The target is the 30S ribosomal protein S3Ae from Candidatus Pacearchaeota, possibly a single domain of it. Its site spans several strands, nearby loops and a helical stretch, and it mixes hydrophobic side chains with many lysines and arginines. The binder is a 76-residue minibinder.

Target sequence: MAQAKRKKKFFDVEIPVVNKDTQLQAYEISELEGRFLKYDLTRMLKGKSMMLTLKVRAEKDKATASPKKIVLLPYFLRRMIRKGTNSVEDSFAAECKDAVLKIKPFLITRRKVSRAVRKALRNKAREELVNYVKDKTSYELFDEIIRNQIQKPLSLKLKKIYPLALCEIRVLESRDKI

Starting binder: QFIDFDEEEYEEIEELFDEFFDALDEIMDEDGSVDEEELEELLERFKALAQQEFGSIAESIKKFLQRIYDHIVAAQ

Structure prediction before any mutation:
Amino acid sequence: MAQAKRKKKFFDVEIPVVNKDTQLQAYEISELEGRFLKYDLTRMLKGKSMMLTLKVRAEKDKATASPKKIVLLPYFLRRMIRKGTNSVEDSFAAECKDAVLKIKPFLITRRKVSRAVRKALRNKAREELVNYVKDKTSYELFDEIIRNQIQKPLSLKLKKIYPLALCEIRVLESRDKI
Amino acid sequence: QFIDFDEEEYEEIEELFDEFFDALDEIMDEDGSVDEEELEELLERFKALAQQEFGSIAESIKKFLQRIYDHIVAAQ
């Protein structure tokens, strides 16, 4: 029996977090396991410029990509700054149910504020985010960030210190535990 | 439209883009405006880096960086 010459095929990859499908080439669907996709979501999301990195899981007849990292484009964030405001940034690790996360919040105050107020906002944002993510999966957290469901409650809590013009998560990246 | 890459390349690819975004952030004014010559120089520097450090995926990375550049220019 003559052996058929192998050809690469296109396989569908589902991306549930943004309700999208794409295609990857491989000889077999199993070769897709553990591959990564990096997407520019700017055209899909109103008013946000966002880069999404996804990890592919392949089963015998199905491939699905789930979020691994999200980054808001600095250009988008900087355009939200108005004269007479301050930006406040932080970077820290936090553990959720299924992963260790790197989280970088980005805050803009409504007016210029003292260094002490900026420090208080930074520390409170870190405390609130570290506590919030403990009871969530990484998938849930990525979905909530994309849907603006984390940012608004955080902004309301920080308002007790000083009102914000912007409360965002500039970077979320997950790493497997252990 | 996208970059696909292997698990071994994850750290290097993400570091490249993190460094690109950090460098982009440094040349931007506080209002998000950027000098187009500085932006083009940044783009060409990171394209050259991608060409030197990545093999078959270098072209995909360069196209992705170019798309980011085009988005920024169009938004200005």

At the outset, binder Ile3 and Phe5 pair through their backbones with target Lys38 and Phe36. The binder's first helix runs across the target's strands toward Pro74 and Arg78, while its third helix lies against Asp40, Met51 and Tyr75.

All structures and effects described here come from computation, and none is measured by experiment. Each round is compared with the parent sequence, the best design up to that point. Changes always refer to binder residues.

Round 1 tests Y10W+E11R in the first helix. Tyr10 rests on target Phe36 and Lys68 and hydrogen-bonds to Glu173, while Glu11 forms a salt bridge with target Arg175. Predicted affinity falls, and the parent sequence stays. Trp10 keeps the packing but loses the hydrogen bond, Arg11 finds no lasting partner, and the bridge from binder Asp18 to target Lys69 disappears. The lost polar pairs probably matter, though the two changes cannot be judged separately.

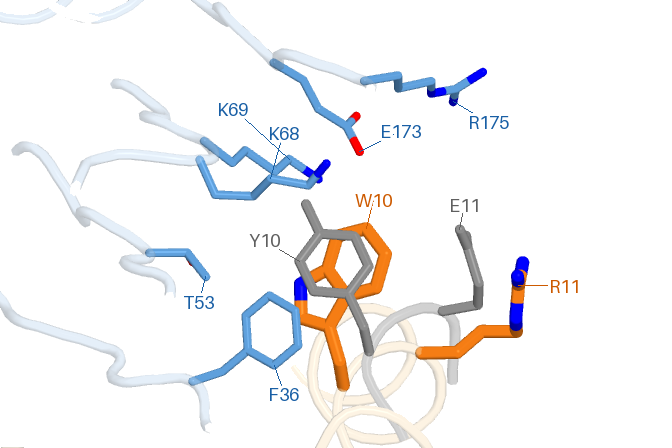
Y10W+E11R near target Phe36, Lys68, Glu173 and Arg175, with old side chains in gray, new ones in orange and target residues in blue. In every panel, a dashed line is a polar contact in that particular model; the text follows the consensus of the predictions, so the two can differ.

Round 2 brings M28L+H71D. Met28, in a loop, lies against target Pro74, Tyr75 and Arg78, and His71, in the third helix, hydrogen-bonds to target Asp40. Predicted affinity rises, so both changes enter the parent sequence. Leu28 keeps the same three partners, while Asp71 bridges to target Arg43 despite sitting near the like charge of Asp40. The gain could come from that bridge or from leucine, which is less flexible than methionine.

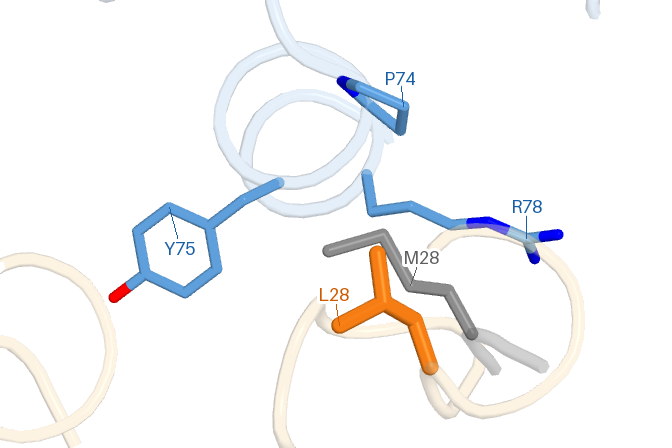
M28L beside target Pro74, Tyr75 and Arg78.

In round 3 the changes are E7R+G32S. Glu7, in the first helix, leans on target Phe36 and in the starting model also pairs with Lys55. Gly32, in a loop, only grazes target Tyr75, Arg78 and Arg79. Predicted affinity falls sharply, and the pair is discarded. Ser32 gains a hydrogen bond to the backbone of target Arg79, but Arg7 puts a positive charge beside target Lys55. Repulsion is a plausible cause, although the loop may also need glycine's flexibility.

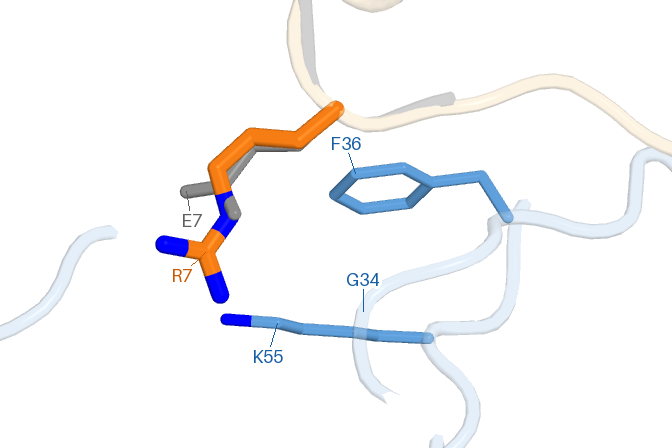
E7R with target Gly34, Phe36 and Lys55.

Round 4 makes D25G, late in the first helix. Asp25 touches target Pro74 and holds Arg78 through both a salt bridge and a backbone hydrogen bond. Predicted affinity is essentially unchanged, and the parent sequence keeps aspartate. Gly25 retains only the backbone bond, but binder Leu28 and Asp29 add their own backbone bonds to target Arg78, which may offset the loss.

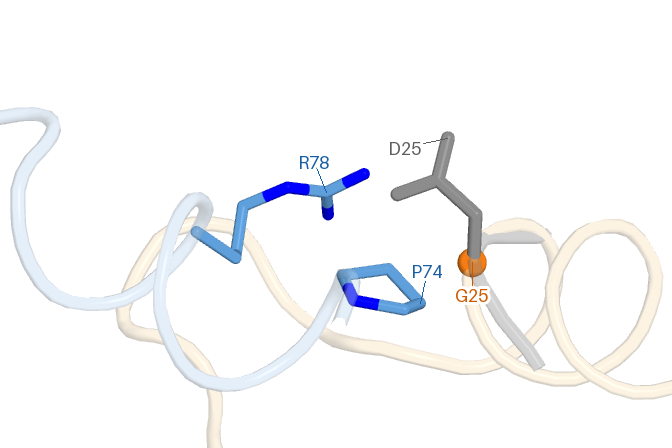
D25G next to target Pro74 and Arg78.

Round 5 turns to D6P, in the loop between the binder's strand and first helix. Asp6 makes only glancing contact with target Arg35 and Phe36. Here predicted affinity rises, and Pro6 is carried forward. Proline merely brushes target Phe36, so contacts do not explain the gain. Its ring restricts the backbone and may hold this junction in a shape suited to binding.

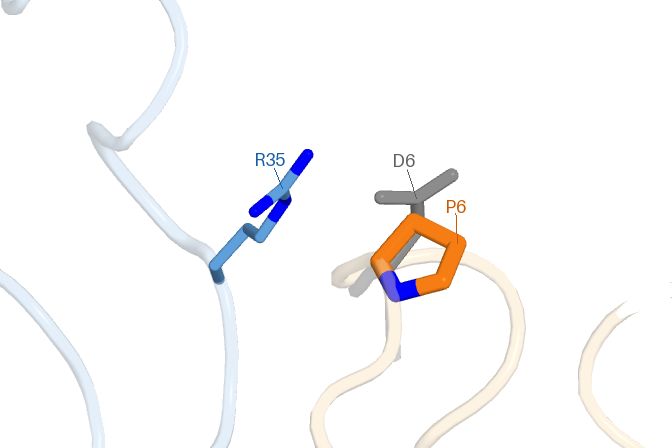
D6P near target Arg35.

Round 6 examines R67Q in the third helix, where Arg67 lies against target Arg43, two positive charges side by side. Predicted affinity holds level, so Arg67 remains. Gln67 hardly reaches target Arg43, and relief from repulsion may be cancelled by the loss of packing.

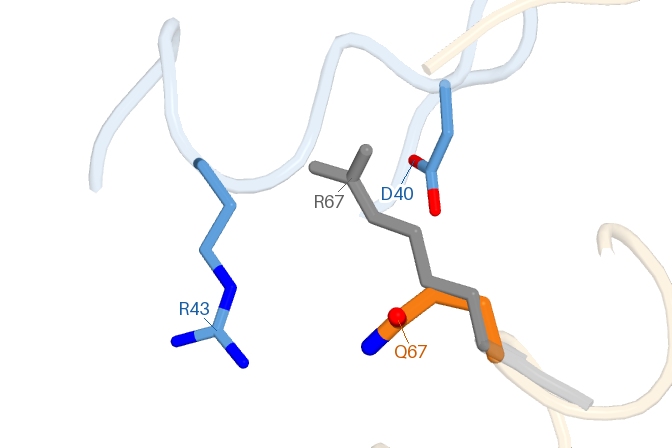
R67Q with target Asp40 and Arg43.

Round 7 combines L24V+D71H. Leu24, in the first helix, contacts target Pro74, while Asp71 bridges to target Arg43 and lies close to Asp40. There is little change in predicted affinity, and neither change is adopted. The shorter Val24 loses steady contact with the target, and His71 regains its hydrogen bond to target Asp40 and touches Thr42. Position 71 seems to have two workable arrangements, although opposing effects of the two changes could be hidden.

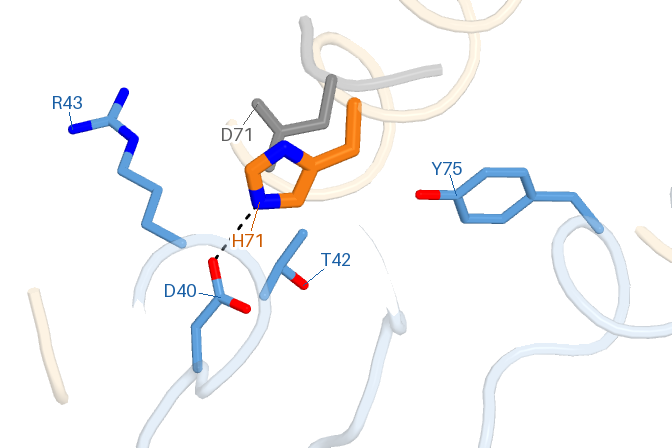
D71H among target Asp40, Thr42, Arg43 and Tyr75.

Round 8 pairs two loop changes, F2I+D29N. Phe2 sits on target Leu24, Leu37 and Tyr39, whereas Asp29 scarcely meets target Arg78. Predicted affinity stays about where it was, and so does the parent sequence. Ile2 keeps target Leu37 and Tyr39 and trades Leu24 for Thr22, and Asn29 remains peripheral. This hydrophobic patch appears to accept an aliphatic side chain in place of a ring.

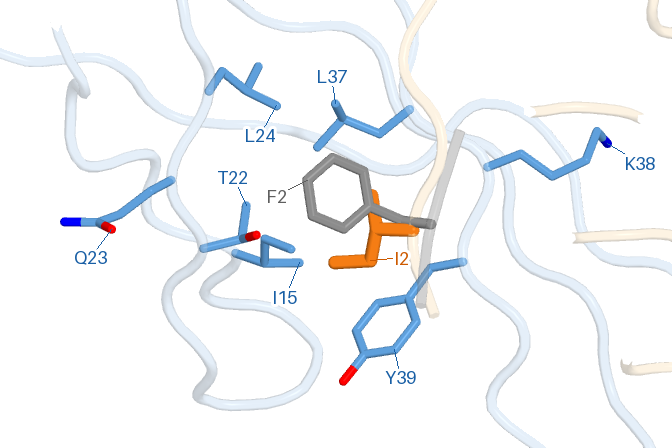
F2I near target Thr22, Leu24, Leu37 and Tyr39.

Round 9 tries F5Y in the binder's strand. Phe5 pairs with the backbone of target Phe36 and also packs against that residue. The change is neutral for predicted affinity and is not kept. Tyr5 preserves both interactions, and its added hydroxyl finds no hydrogen-bond partner on the target, which probably explains the small effect.

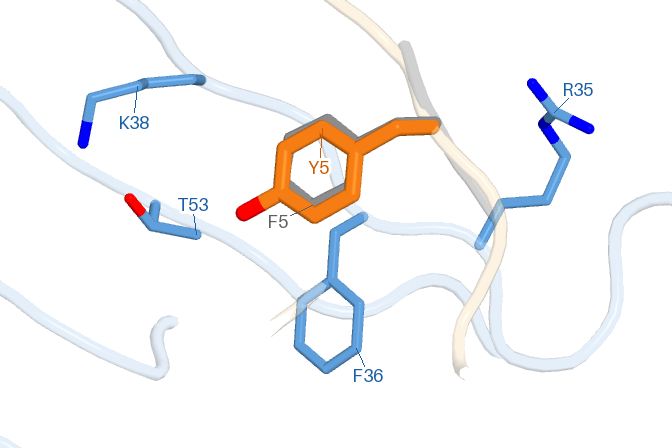
F5Y with target Arg35, Phe36, Lys38 and Thr53.

Round 10 shortens an acidic loop residue with E30D. Glu30 has only fleeting contact with target Arg78 and Ile81. Predicted affinity hardly moves, leaving the parent sequence in place. Asp30 does form a salt bridge with target Arg78, but that arginine already pairs with binder Asp25, and a second partner may add little.

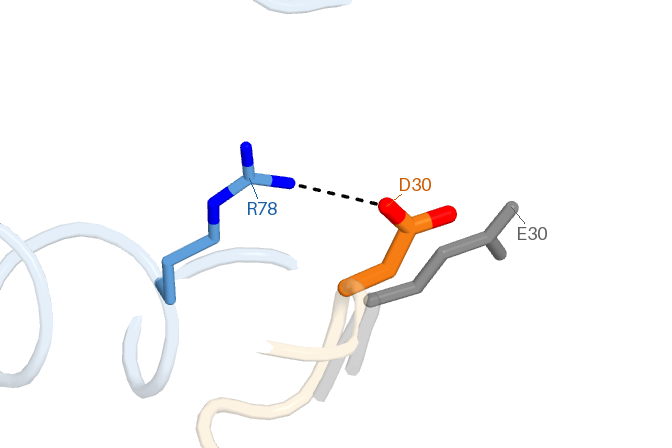
E30D beside target Arg78.

Round 11 applies F2L+D4Y. Phe2 covers target Leu24, Leu37 and Tyr39, and Asp4, in the strand, touches target Leu24 and bridges to Arg35. Again predicted affinity is steady, and the changes are set aside. Leu2 takes the same partners that isoleucine did. Tyr4 lies across target Leu24, Arg35 and Leu37 and hydrogen-bonds to the arginine, so broader packing and a neutral bond may stand in for the salt bridge.

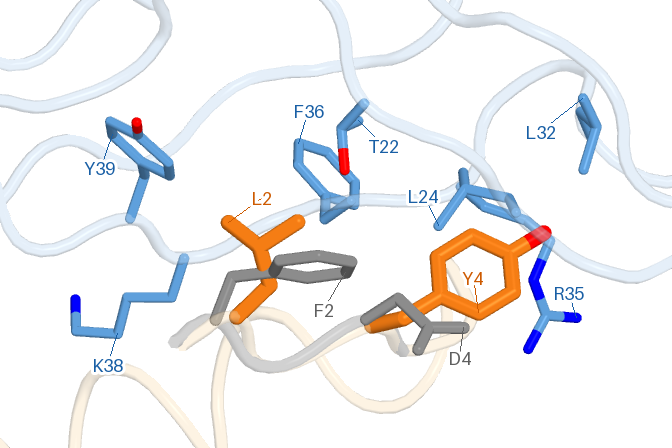
F2L+D4Y near target Thr22, Leu24, Arg35 and Tyr39.

Round 12 introduces F17M+I68R. Phe17, in the first helix, rests on target Lys38, and Ile68, in the third, on target Met51. The result is a large fall in predicted affinity, and both are rejected. Met17 still touches target Lys38, while Arg68 leaves Met51 for a salt bridge with Asp40. Binder Glu14, Phe21 and Phe64 lose packing against target Thr53, Val71 and Tyr39, respectively. This suggests a disturbed hydrophobic cluster that the new bridge cannot make up for, though either change could be responsible.

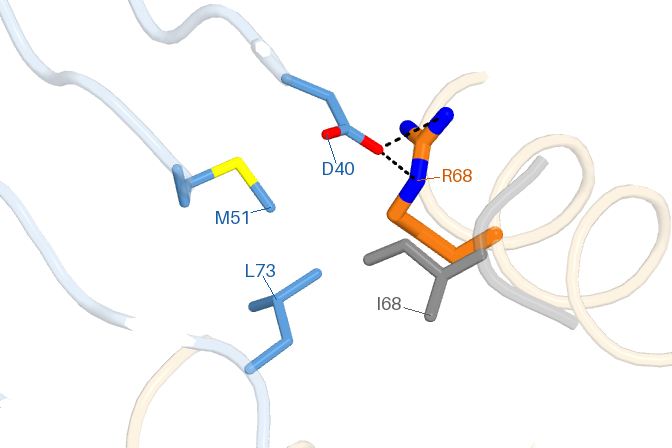
I68R with target Asp40, Met51 and Leu73.

Round 13 joins F2I+L28M. Phe2 contacts target Leu24, Leu37 and Tyr39, and Leu28 contacts target Pro74, Tyr75 and Arg78. Predicted affinity falls, so the parent sequence stands. Ile2 sits as it did in round 8, while Met28 misses target Pro74. Because F2I was tolerated in that earlier pairing, methionine is the likelier cause. This also hints that leucine contributed in round 2, although position 28 is not changed alone in either case.

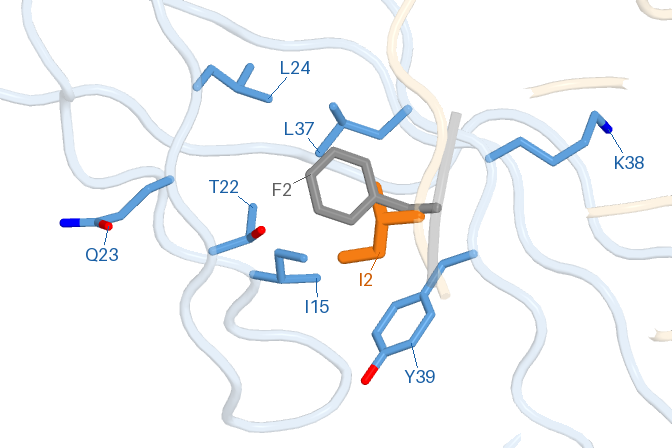
F2I with target Thr22, Leu24, Leu37 and Tyr39.

Round 14 places D4P in the strand, where Asp4 touches target Leu24 and pairs with Arg35. Predicted affinity falls steeply, and aspartate is retained. Pro4 only skims target Leu24, Phe36 and Leu37. Since tyrosine was tolerated here, the missing charge is unlikely to be the whole reason. Proline supplies no replacement contacts, lacks a backbone NH and may strain the strand between the two residues that pair with the target.

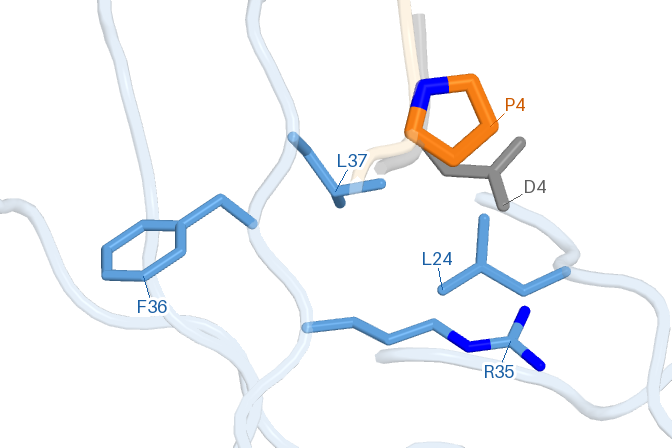
D4P near target Leu24, Arg35, Phe36 and Leu37.

Round 15 makes F21N in the first helix. Phe21 spreads over target Met51, Val71, Leu73 and Pro74. Predicted affinity rises, and Asn21 joins the parent sequence. Asparagine touches only target Pro74, binder Ile68 loses contact with target Met51, and binder Asp4 picks up target Leu37. These contacts do not readily account for the improvement. One possibility is that the bulky ring crowded the interface, and a smaller residue lets the binder settle.

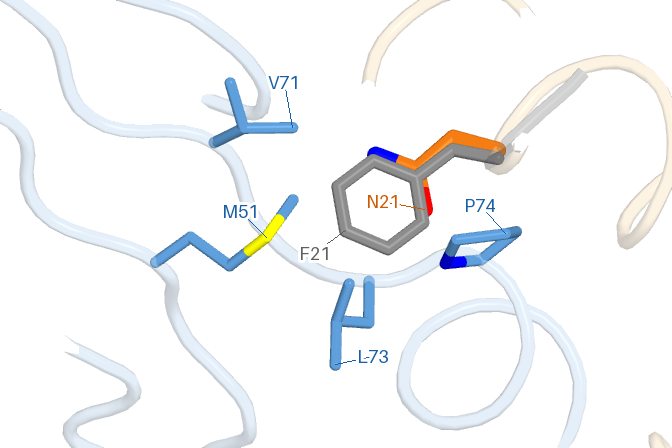
F21N with target Met51, Val71, Leu73 and Pro74.

The best design overall therefore carries D6P+F21N+M28L+H71D. Its predicted affinity is far above that of the starting binder, and its interface is modelled with confidence.

Final binder: QFIDFPEEEYEEIEELFDEFNDALDEILDEDGSVDEEELEELLERFKALAQQEFGSIAESIKKFLQRIYDDIVAAQ

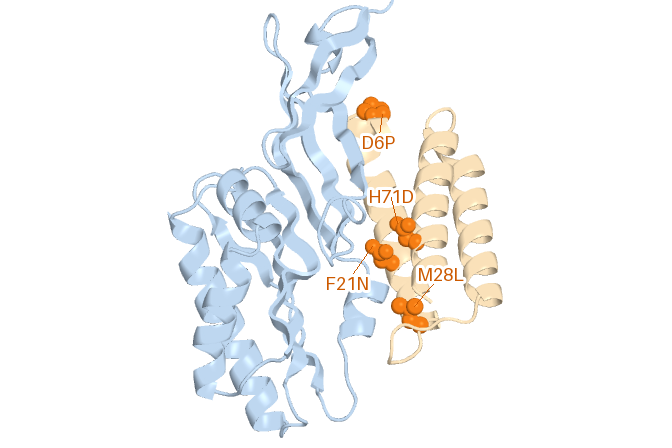
The final complex, with the target in pale blue, the binder in pale orange and side chains that differ from the start as orange spheres.

For this target, the predictions favor a binder strand that pairs with target Phe36 and Lys38 through positions 3 and 5. Binder position 2 suits a hydrophobic residue, position 4 an aspartate or tyrosine that reaches target Arg35, and position 5 an aromatic ring. Proline is favored at 6, just beyond the strand, and should be avoided at 4, within it.

Along the first helix, the favored design sets binder Glu7, Glu11, Glu14 and Asp18 against target Lys55, Arg175, Lys38 and Lys69, with binder Tyr10 bonded to target Glu173. Both pairs of changes that put arginine on this face lower predicted affinity. Binder Phe17, Phe64 and Ile68 provide hydrophobic cover around target Lys38, Met51 and Leu73, and replacing Phe17 and Ile68 together with methionine and arginine is strongly disfavored.

Near target Pro74, the models prefer asparagine to phenylalanine at binder position 21, and probably leucine to methionine at 28. Position 71 appears to accept either aspartate or histidine. Extra salt bridges are not reliably rewarded: the one from binder position 30 to target Arg78 brings no predicted gain, and the one from position 68 to target Asp40 does not rescue its design.